The target is Cdkl2 from Acrasis kona, possibly a single domain of it: MKRIFTVIDLRVNHDKEIPLRADVRLENHRWEATSSRNDILSVSLKPGMQPGVKYPNHNATFVCRGLRAGQATVTFVYRLPNDTVELQKRRVIFNVLNK

The starting binder is a nanobody (VHH): QVQLVESGGGLVQPGGSLRLSCAASGSTSNGILMGWYRQAPGKQRELVAHITRSGGTYYADSVKGRFTISRDNAKNTVYLQMNSLKPEDTAVYYCNEYRLRPESDGDYVLNKDPSWGQGTQVTVSS

Backbone model:
């Protein structure tokens, strides 16, 4: 099956922010992100984006930083913390470029 | 689509217990996320508890420690065990189910609109 993915070109040592919206119908679910190649592209949750109270609905912004030329896929999932069921899934392909 | 049938409601004294059941059927039912909501007269419907297909749970603060949501995947049924019932728990209790919808590129999201049951009345009074 052929699919069209979101593809982003990103220079080494540059950042791209990926904002993701909470689903107001789902209490305590949170976005989580992983990179297929942490040596090529790192992903982290932007500080200060979530309140410090009980598990409310949480918008999230992830910062993706190009580390080394190559290709990496970042997978975002929306789920209860530590649950295996993923209620939303989104993927972004990064082409990390020298220069 | 999905059909949801709630049962187990009734009249109970304060401090009593009830167990609600919600049986899901239909070709598209997979129980990925099921929940109990309640609506008291003059109030908006509010979430009571969720459970995912793998057993992940969430409870509203007002029911934590008193209510337990559980499921039997073989029967495609969810339960709400309600203990230490208070008059404030009086409401129509509704079951719902969300399903995953695939998007292009292999991504997915929950359905925009869940399927709802018709509700079961719980009345807590002396």
């Amino acid at each position: 099956m052929k699919r069209i993915f979101t593809v982003i070109d990103l220079r080494v040592n540059h950042d791209k922010e990926i904002p993701l919206r909470a689903d107001v119908r789902l209490e305590n679910h949170r976005w989580e992100a992983t990179s297929s190649r942490n040596d090529i592209l790192s992903v982290s949750l932007k500080p200060g984006m979530q309140p410090g109270v009980k598990y409310p609905n949480h918008n999230a912004t992830f910062v993706c930083r190009g580390l080394r030329a190559g290709q990496a896929t970042v997978t975002f999932v929306y789920r209860l913390p530590n649950d295996t069921v993923e209620l939303q899934k989104r993927r972004v392909i990064f082409n990390v470029l020298n220069k | 689509q999905v059909q949801l049938v709630e049962s187990g409601g009734g009249l109970v004294q304060p401090g009593g217990s009830l167990r609600l059941s919600c049986a899901a059927s239909g070709s598209t039912s997979n129980g990925i996320l099921m929940g109990w909501y309640r609506q008291a007269p003059g109030k908006q419907r509010e979430l009571v508890a969720h459970i995912t297909r793998s057993g992940g749970t969430y409870y509203a603060d007002s029911v934590k420690g008193r209510f337990t949501i559980s499921r039997d995947n073989a029967k495609n049924t969810v339960y709400l065990q309600m203990n230490s019932l208070k008059p404030e728990d009086t409401a129509v209790y509704y079951c719902n189910e969300y399903r995953l919808r695939p998007e292009s590129d292999g991504d997915y999201v929950l359905n925009k609109d869940p399927s709802w049951g018709q509700g079961t009345q719980v009345t807590v009074s002396s």

Residues are numbered sequentially along each chain, not by an antibody scheme. All structures and reported effects on binding come from computation, not experiment.

The site comprises the target strand L87–R91, the loop residues from L80 to E86 that lead into it, and a second loop around R25–N28, with R3, I4 and F5 nearby. In the starting model, the binder's CDR3 runs alongside the strand and also reaches target R25. CDR2 meets target D83, V85 and L26–N28, while CDR1 lies against target V85 and L87. Each variant is built on and compared with the reference, the best design up to that point.

The first variant is L33R/L110T. Both binder leucines, in CDR1 and CDR3 respectively, rest against target L87, and L110 also touches target L26 and forms a backbone hydrogen bond with L87. The pair is predicted to be very harmful, and the complex cannot be modelled reliably. Polar side chains probably suit this hydrophobic patch poorly, though the two edits are not separated.

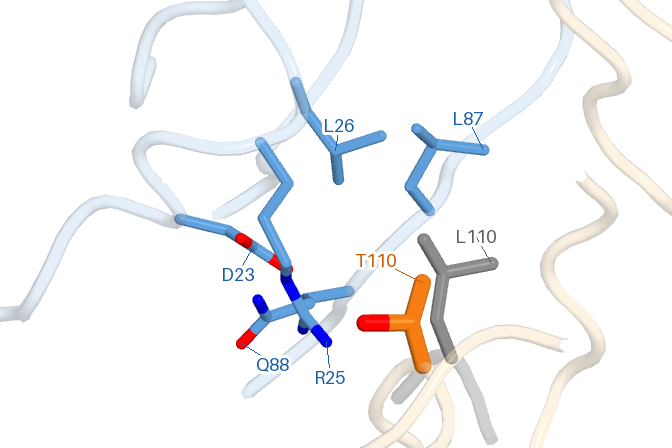
L110T near target R25, L26 and L87, with the old side chain gray, the new one orange and target residues blue. In every panel, a dashed line is a polar contact in that particular model; only those that persist from model to model count as bonds in the text.

Y108L replaces a CDR3 tyrosine that lies along target E86–K89, hydrogen-bonding to E86 and pairing backbones with K89. This edit is predicted to be harmful and leaves the binding mode uncertain. Leucine retains the backbone groups, so the loss likely reflects the missing ring and hydroxyl.

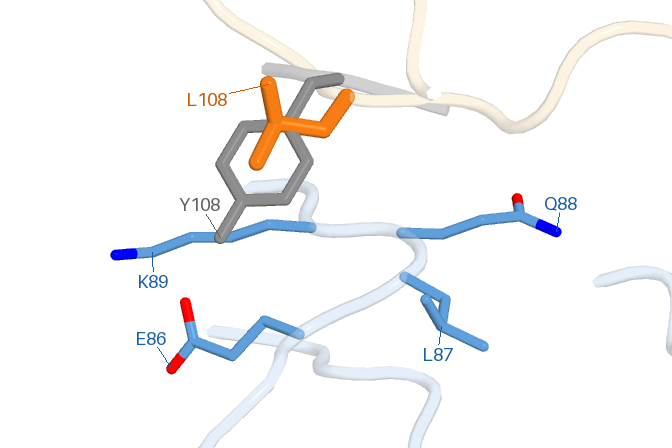
Y108L beside target E86, L87, Q88 and K89.

Y98H/D107E/Y108D alters the same tyrosine and two more CDR3 residues. Binder Y98 contacts target R25, while D107 lies against target K89 and R90 and holds R91 through a salt bridge and a hydrogen bond to its backbone. The combination is predicted to be harmful, with no dependable placement of the binder. Losing the Y108 ring again may be enough to explain it.

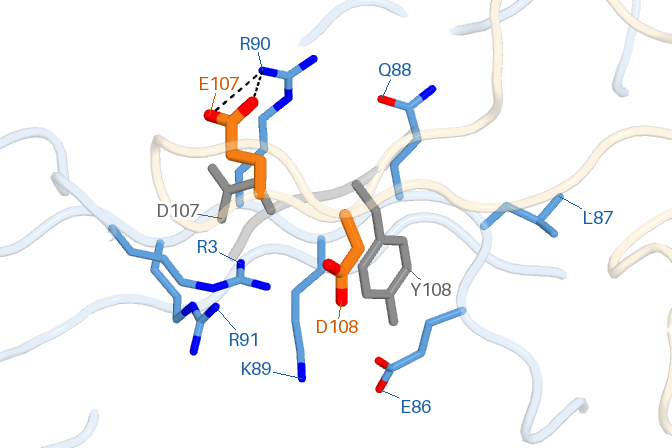
D107E and Y108D with target R3 and E86–R91.

In Y58D/L100T/V109S, the original residues touch target E27 and N28 (Y58, CDR2), L87 (L100, CDR3) and Q88 (V109, CDR3). Together the edits are predicted to be helpful, and this variant becomes the reference. D58 hydrogen-bonds to target N28, S109 keeps the Q88 contact and adds a hydrogen bond to target R90, and T100 only grazes L87. The new polar bonds plausibly account for the gain, but no single edit can be credited.

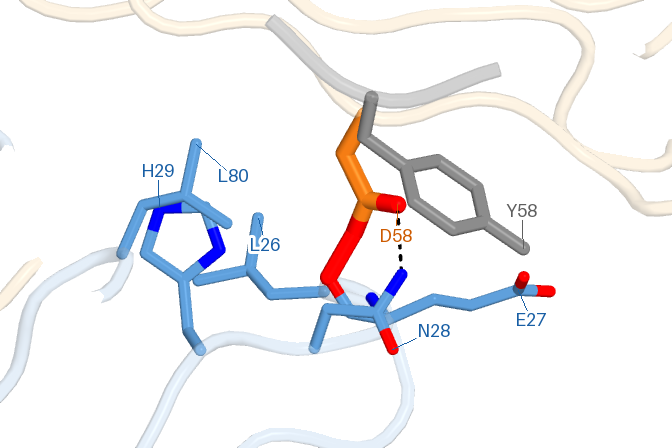
Y58D with target L26–H29 and L80.

L110R changes only the CDR3 leucine that sits against target L26 and L87. The edit is predicted to be very harmful, and no reliable complex emerges. A long cationic side chain is probably hard to accommodate between two leucines, especially with target R25 nearby.

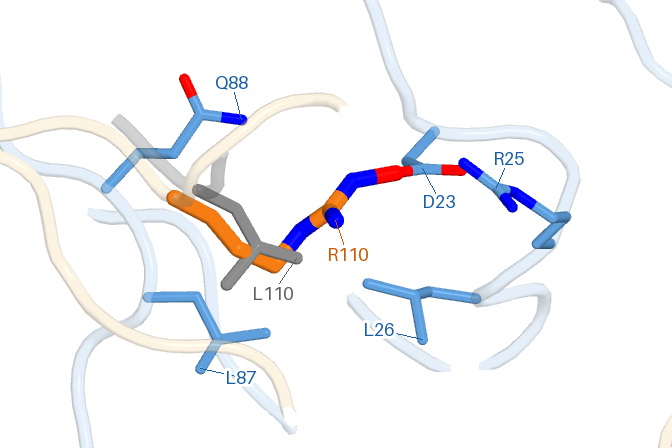
L110R near target D23, R25, L26 and L87.

D58Y/Y98E removes the binder aspartate bonded to target N28 and the tyrosine resting on target R25. The variant is predicted to be harmful. Y58 hydrogen-bonds to target E27 and E98 forms a salt bridge with R25, but the backbones of binder N111 and K112 lose their hydrogen bonds to that arginine. The new charge pair may come at the expense of the existing hold on R25.

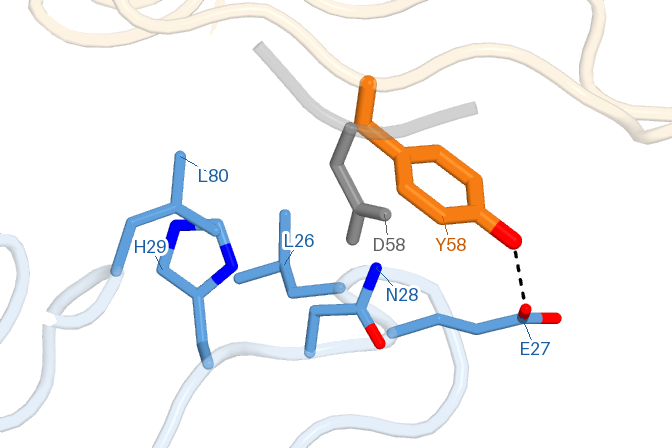
D58Y with target E27, N28, H29 and L80.

G56S/D58Y/S104D changes D58, the partner of target N28, along with G56 in CDR2, which skims target L80 and D83, and S104 in CDR3, which has no stable contact. The prediction is that this set is harmful. S56 meets target D83, D104 brushes target I4, and Y58 lies against E27 and N28 without a hydrogen bond. Loss of the N28 bond is a possible cause, as is the lost bond between binder N111 and target R25.

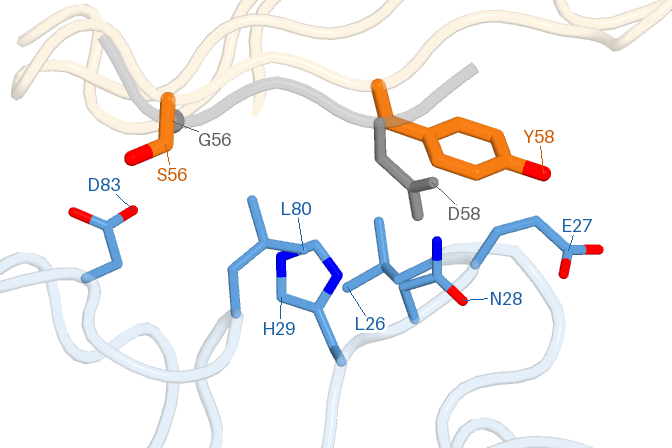
D58Y and G56S with target E27, N28, L80 and D83.

Y59F removes the hydroxyl from a CDR2 residue with no steady target contact. It is predicted to be harmless but brings no gain, so the reference stands. F59 comes only marginally near target E27, consistent with a peripheral position.

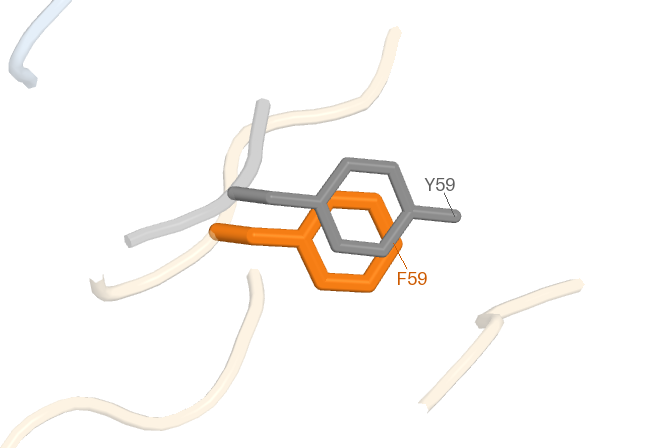
Y59F, with no target residue close enough to be drawn.

D107S/L110A shortens two CDR3 side chains, the aspartate paired with target R91 and the leucine against target L26 and L87. This is predicted to be very harmful, and the binder has no well-defined position. Giving up both a salt bridge and hydrophobic contact is the likely reason, although their shares are unknown.

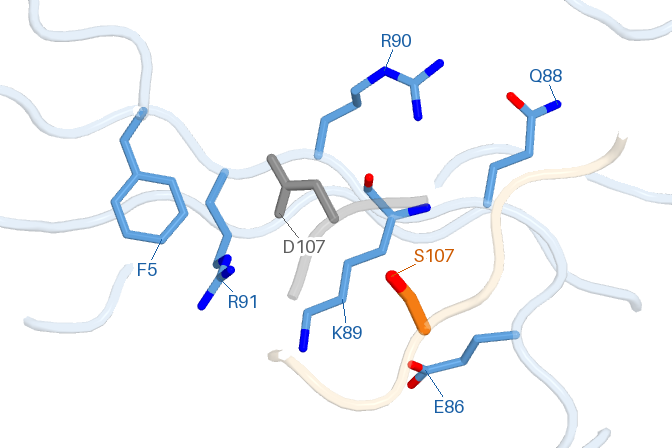
D107S, laid onto the earlier design's pose, with target F5 and Q88–R91.

N111F edits a CDR3 residue whose backbone hydrogen-bonds to target R25. The substitution is predicted to be harmful. F111 makes only slight contact with R25, the hydrogen bond is gone, and binder L110 no longer touches target L26. The bulky ring may disturb the local loop shape while offering little in return.

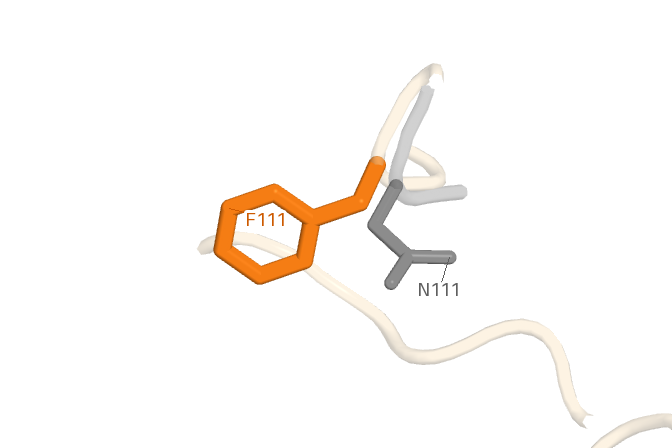
N111F, with no target residue near enough to be shown.

Y98F/R101V changes the CDR3 tyrosine against target R25 and an arginine with no consistent target contact. The pair is predicted to be helpful and is carried forward as the new reference. F98 keeps the R25 contact, while V101 stays clear of the target. Binder framework residue Y37 gains a hydrogen bond to the backbone of target R25, and D58 gains one to that of target N28. The binder may sit better against this loop, but the contacts do not show which edit is responsible.

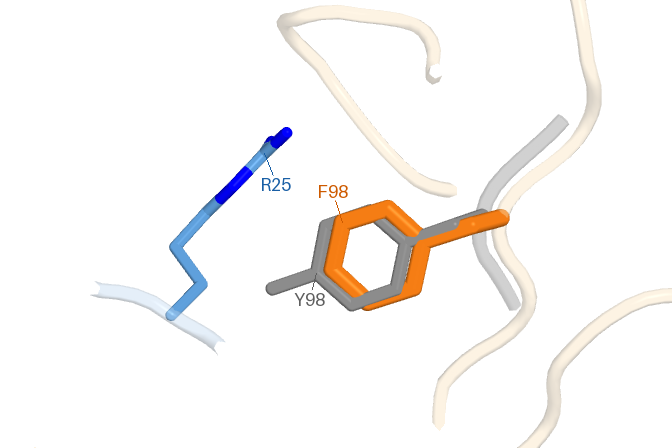
Y98F beside target R25.

S54T/G56Y enlarges two CDR2 residues: S54 hydrogen-bonds to target D83, and G56 lightly touches L80 and D83. These edits are predicted to be harmful. T54 keeps the D83 bond and reaches target V85, and Y56 contacts target N82 and D83, bonding to the N82 backbone. However, binder D58 loses its bonds to the backbone of target E27 and N28 and sits close to the like charge of E27. The added bulk may shift CDR2 out of a better arrangement.

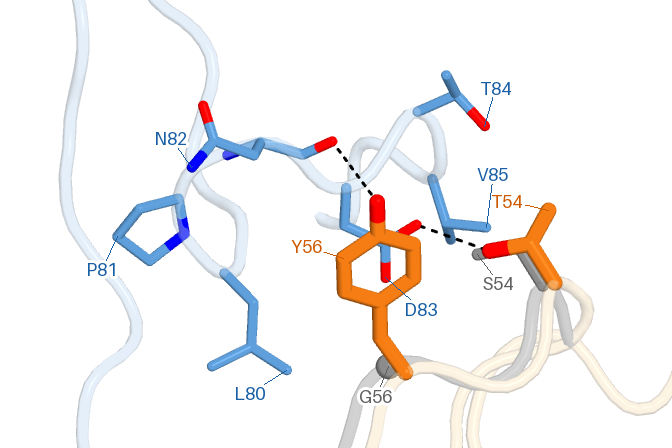
S54T and G56Y with target L80–V85.

T52E replaces a CDR2 threonine that hydrogen-bonds to target D83 and nestles against D83 and V85. It is predicted to be very harmful, leaving no trustworthy model of the complex. A longer, acidic side chain would probably crowd the site and repel D83.

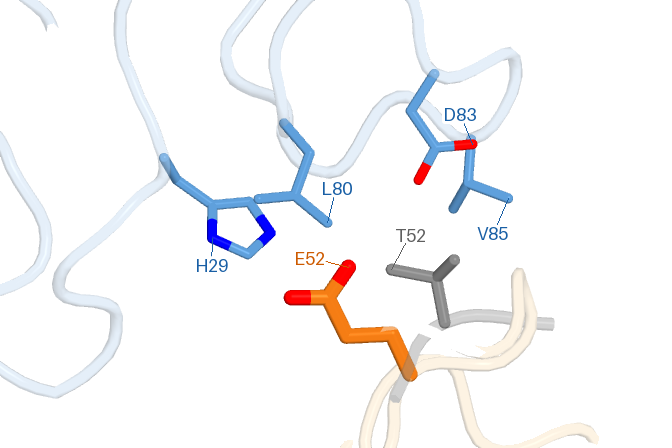
T52E with target H29, L80, D83 and V85.

F98E/E103R/N111L changes two CDR3 contacts with target R25, the ring of F98 and the residue carrying the N111 backbone bond, plus E103, which by now only grazes target R90. The combination is predicted to be very harmful, and the docking is unresolved. Disturbing the R25 contacts and placing a positive charge near R90 could both contribute.

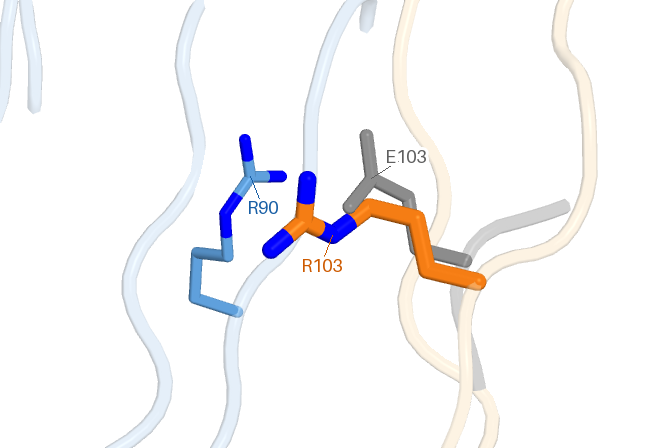
E103R beside target R90.

E103L is a single edit of the CDR3 glutamate that lightly touches target R90. It is predicted to be helpful and becomes the reference. L103 lies against R90, binder S109 gains a hydrogen bond to target Q88, and framework L47 meets target E27. The glutamate's salt bridge with R90 in the starting model had not persisted, and leucine probably makes better use of the arginine's aliphatic stem.

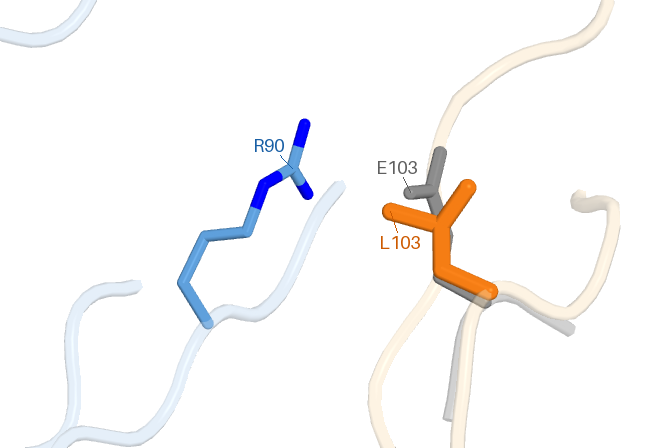
E103L next to target R90.

F98W/L103S alters the CDR3 side chains resting on target R25 and R90, respectively. This variant is predicted to be very harmful. W98 still contacts R25, but S103 leaves R90 and only brushes target R3. Binder D105 loses a salt bridge that it makes with R3 in the reference, and D58 loses its bond to the target N28 backbone. An oversized ring, the missing leucine or both may be responsible.

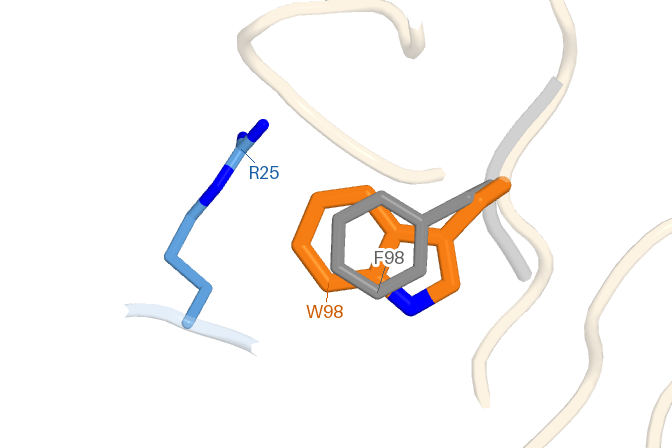
F98W beside target R25.

F98E on its own replaces the binder ring against target R25. The edit is predicted to be harmful. E98 again forms a salt bridge with R25, but binder Y37 and N111 lose their hydrogen bonds to that residue, and L47 parts from target E27. The arginine appears better served by a ring of moderate size and the surrounding hydrogen bonds than by an opposite charge.

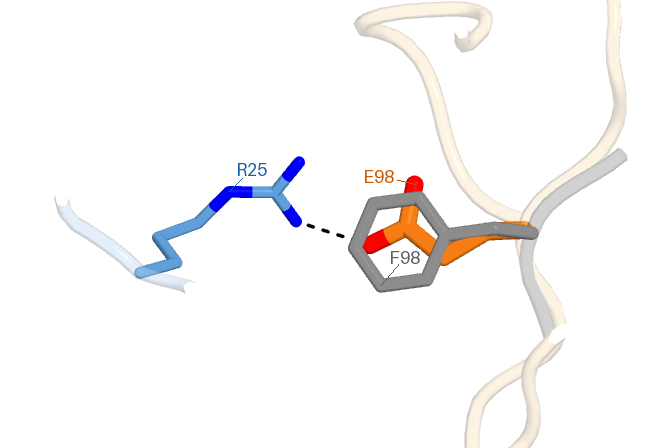
F98E next to target R25.

G56S/D58Y edits the CDR2 glycine near target L80 and D83, and the aspartate that now touches target E27, N28 and L80 and bonds to both the side chain and backbone of N28. The two edits are predicted to be harmful. S56 adds a hydrogen bond to D83, whereas Y58 touches E27 and N28 without bonding to either. Every variant restoring Y58 fares worse, which suggests a preference for aspartate, though that reversal never occurs alone.

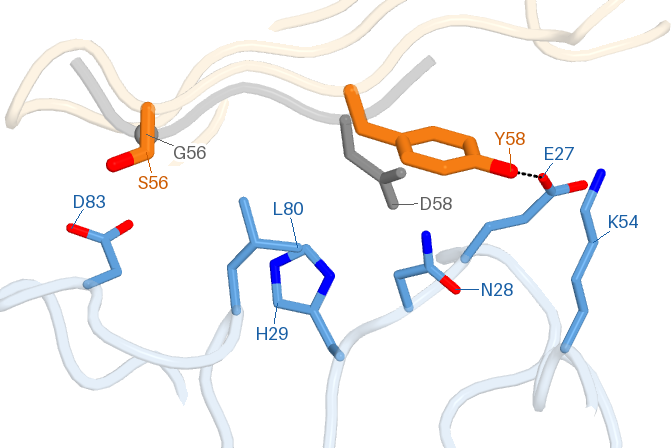
D58Y and G56S with target E27, N28, K54, L80 and D83.

S109T adds a methyl group to the CDR3 serine that hydrogen-bonds to target Q88 and R90. It is predicted to be harmless, with no clear change, and is not retained. T109 keeps the Q88 bond and lies against that residue, which may offset the lost bond to R90.

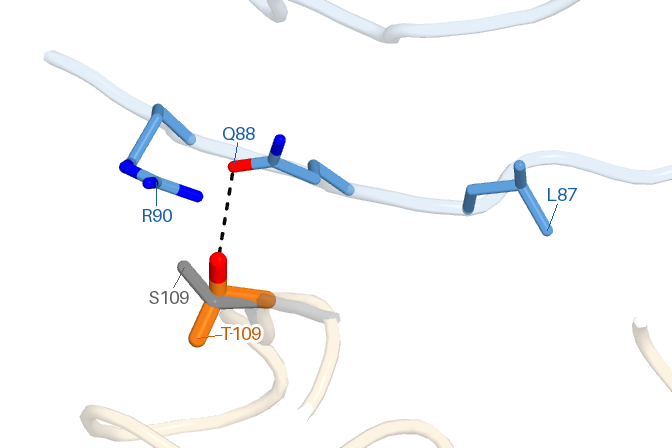
S109T with target L87, Q88 and R90.

The best design overall carries Y58D/Y98F/L100T/R101V/E103L/V109S. It has a confidently modelled interface and is predicted to bind much better than the starting nanobody.

Its sequence is: QVQLVESGGGLVQPGGSLRLSCAASGSTSNGILMGWYRQAPGKQRELVAHITRSGGTDYADSVKGRFTISRDNAKNTVYLQMNSLKPEDTAVYYCNEFRTVPLSDGDYSLNKDPSWGQGTQVTVSS

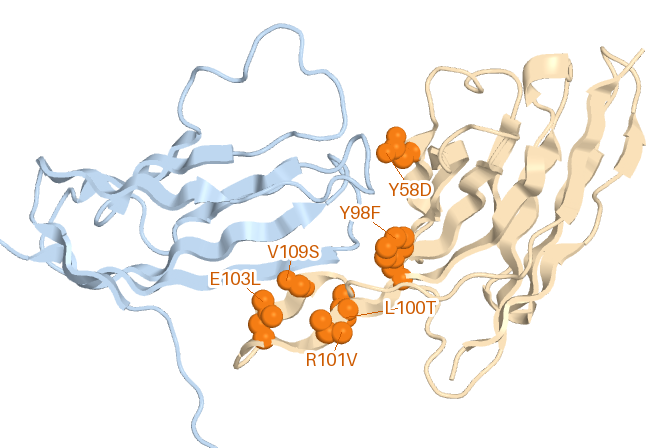
The final complex, with the target pale blue, the binder pale orange and side chains that differ from the start as orange spheres.

Against this target, the predictions favor a CDR3 that follows the L87–R91 strand, with binder L110 supplying hydrophobic contact to target L87 and Y108 laying a ring along target E86–K89. The binder's D105 and D107 pair with target R3 and R91, and serine or threonine at 109 bonds to target Q88. Two other target arginines appear to prefer nonpolar partners: leucine at binder position 103 for R90, and phenylalanine at 98 for R25, with the hydrogen bonds from binder Y37, N111 and K112 preserved. In CDR2, the predictions favor small hydroxyl side chains at 52 and 54 facing target D83, glycine at 56 and aspartate at 58 facing target N28, although the evidence for the last three positions comes from combined edits. They disfavor charge at 110, glutamate at 52 or 98, loss of the ring at 108 and a bulky hydrophobic residue at 111. A new salt bridge or hydrogen bond is not expected to help when it displaces contacts already in place.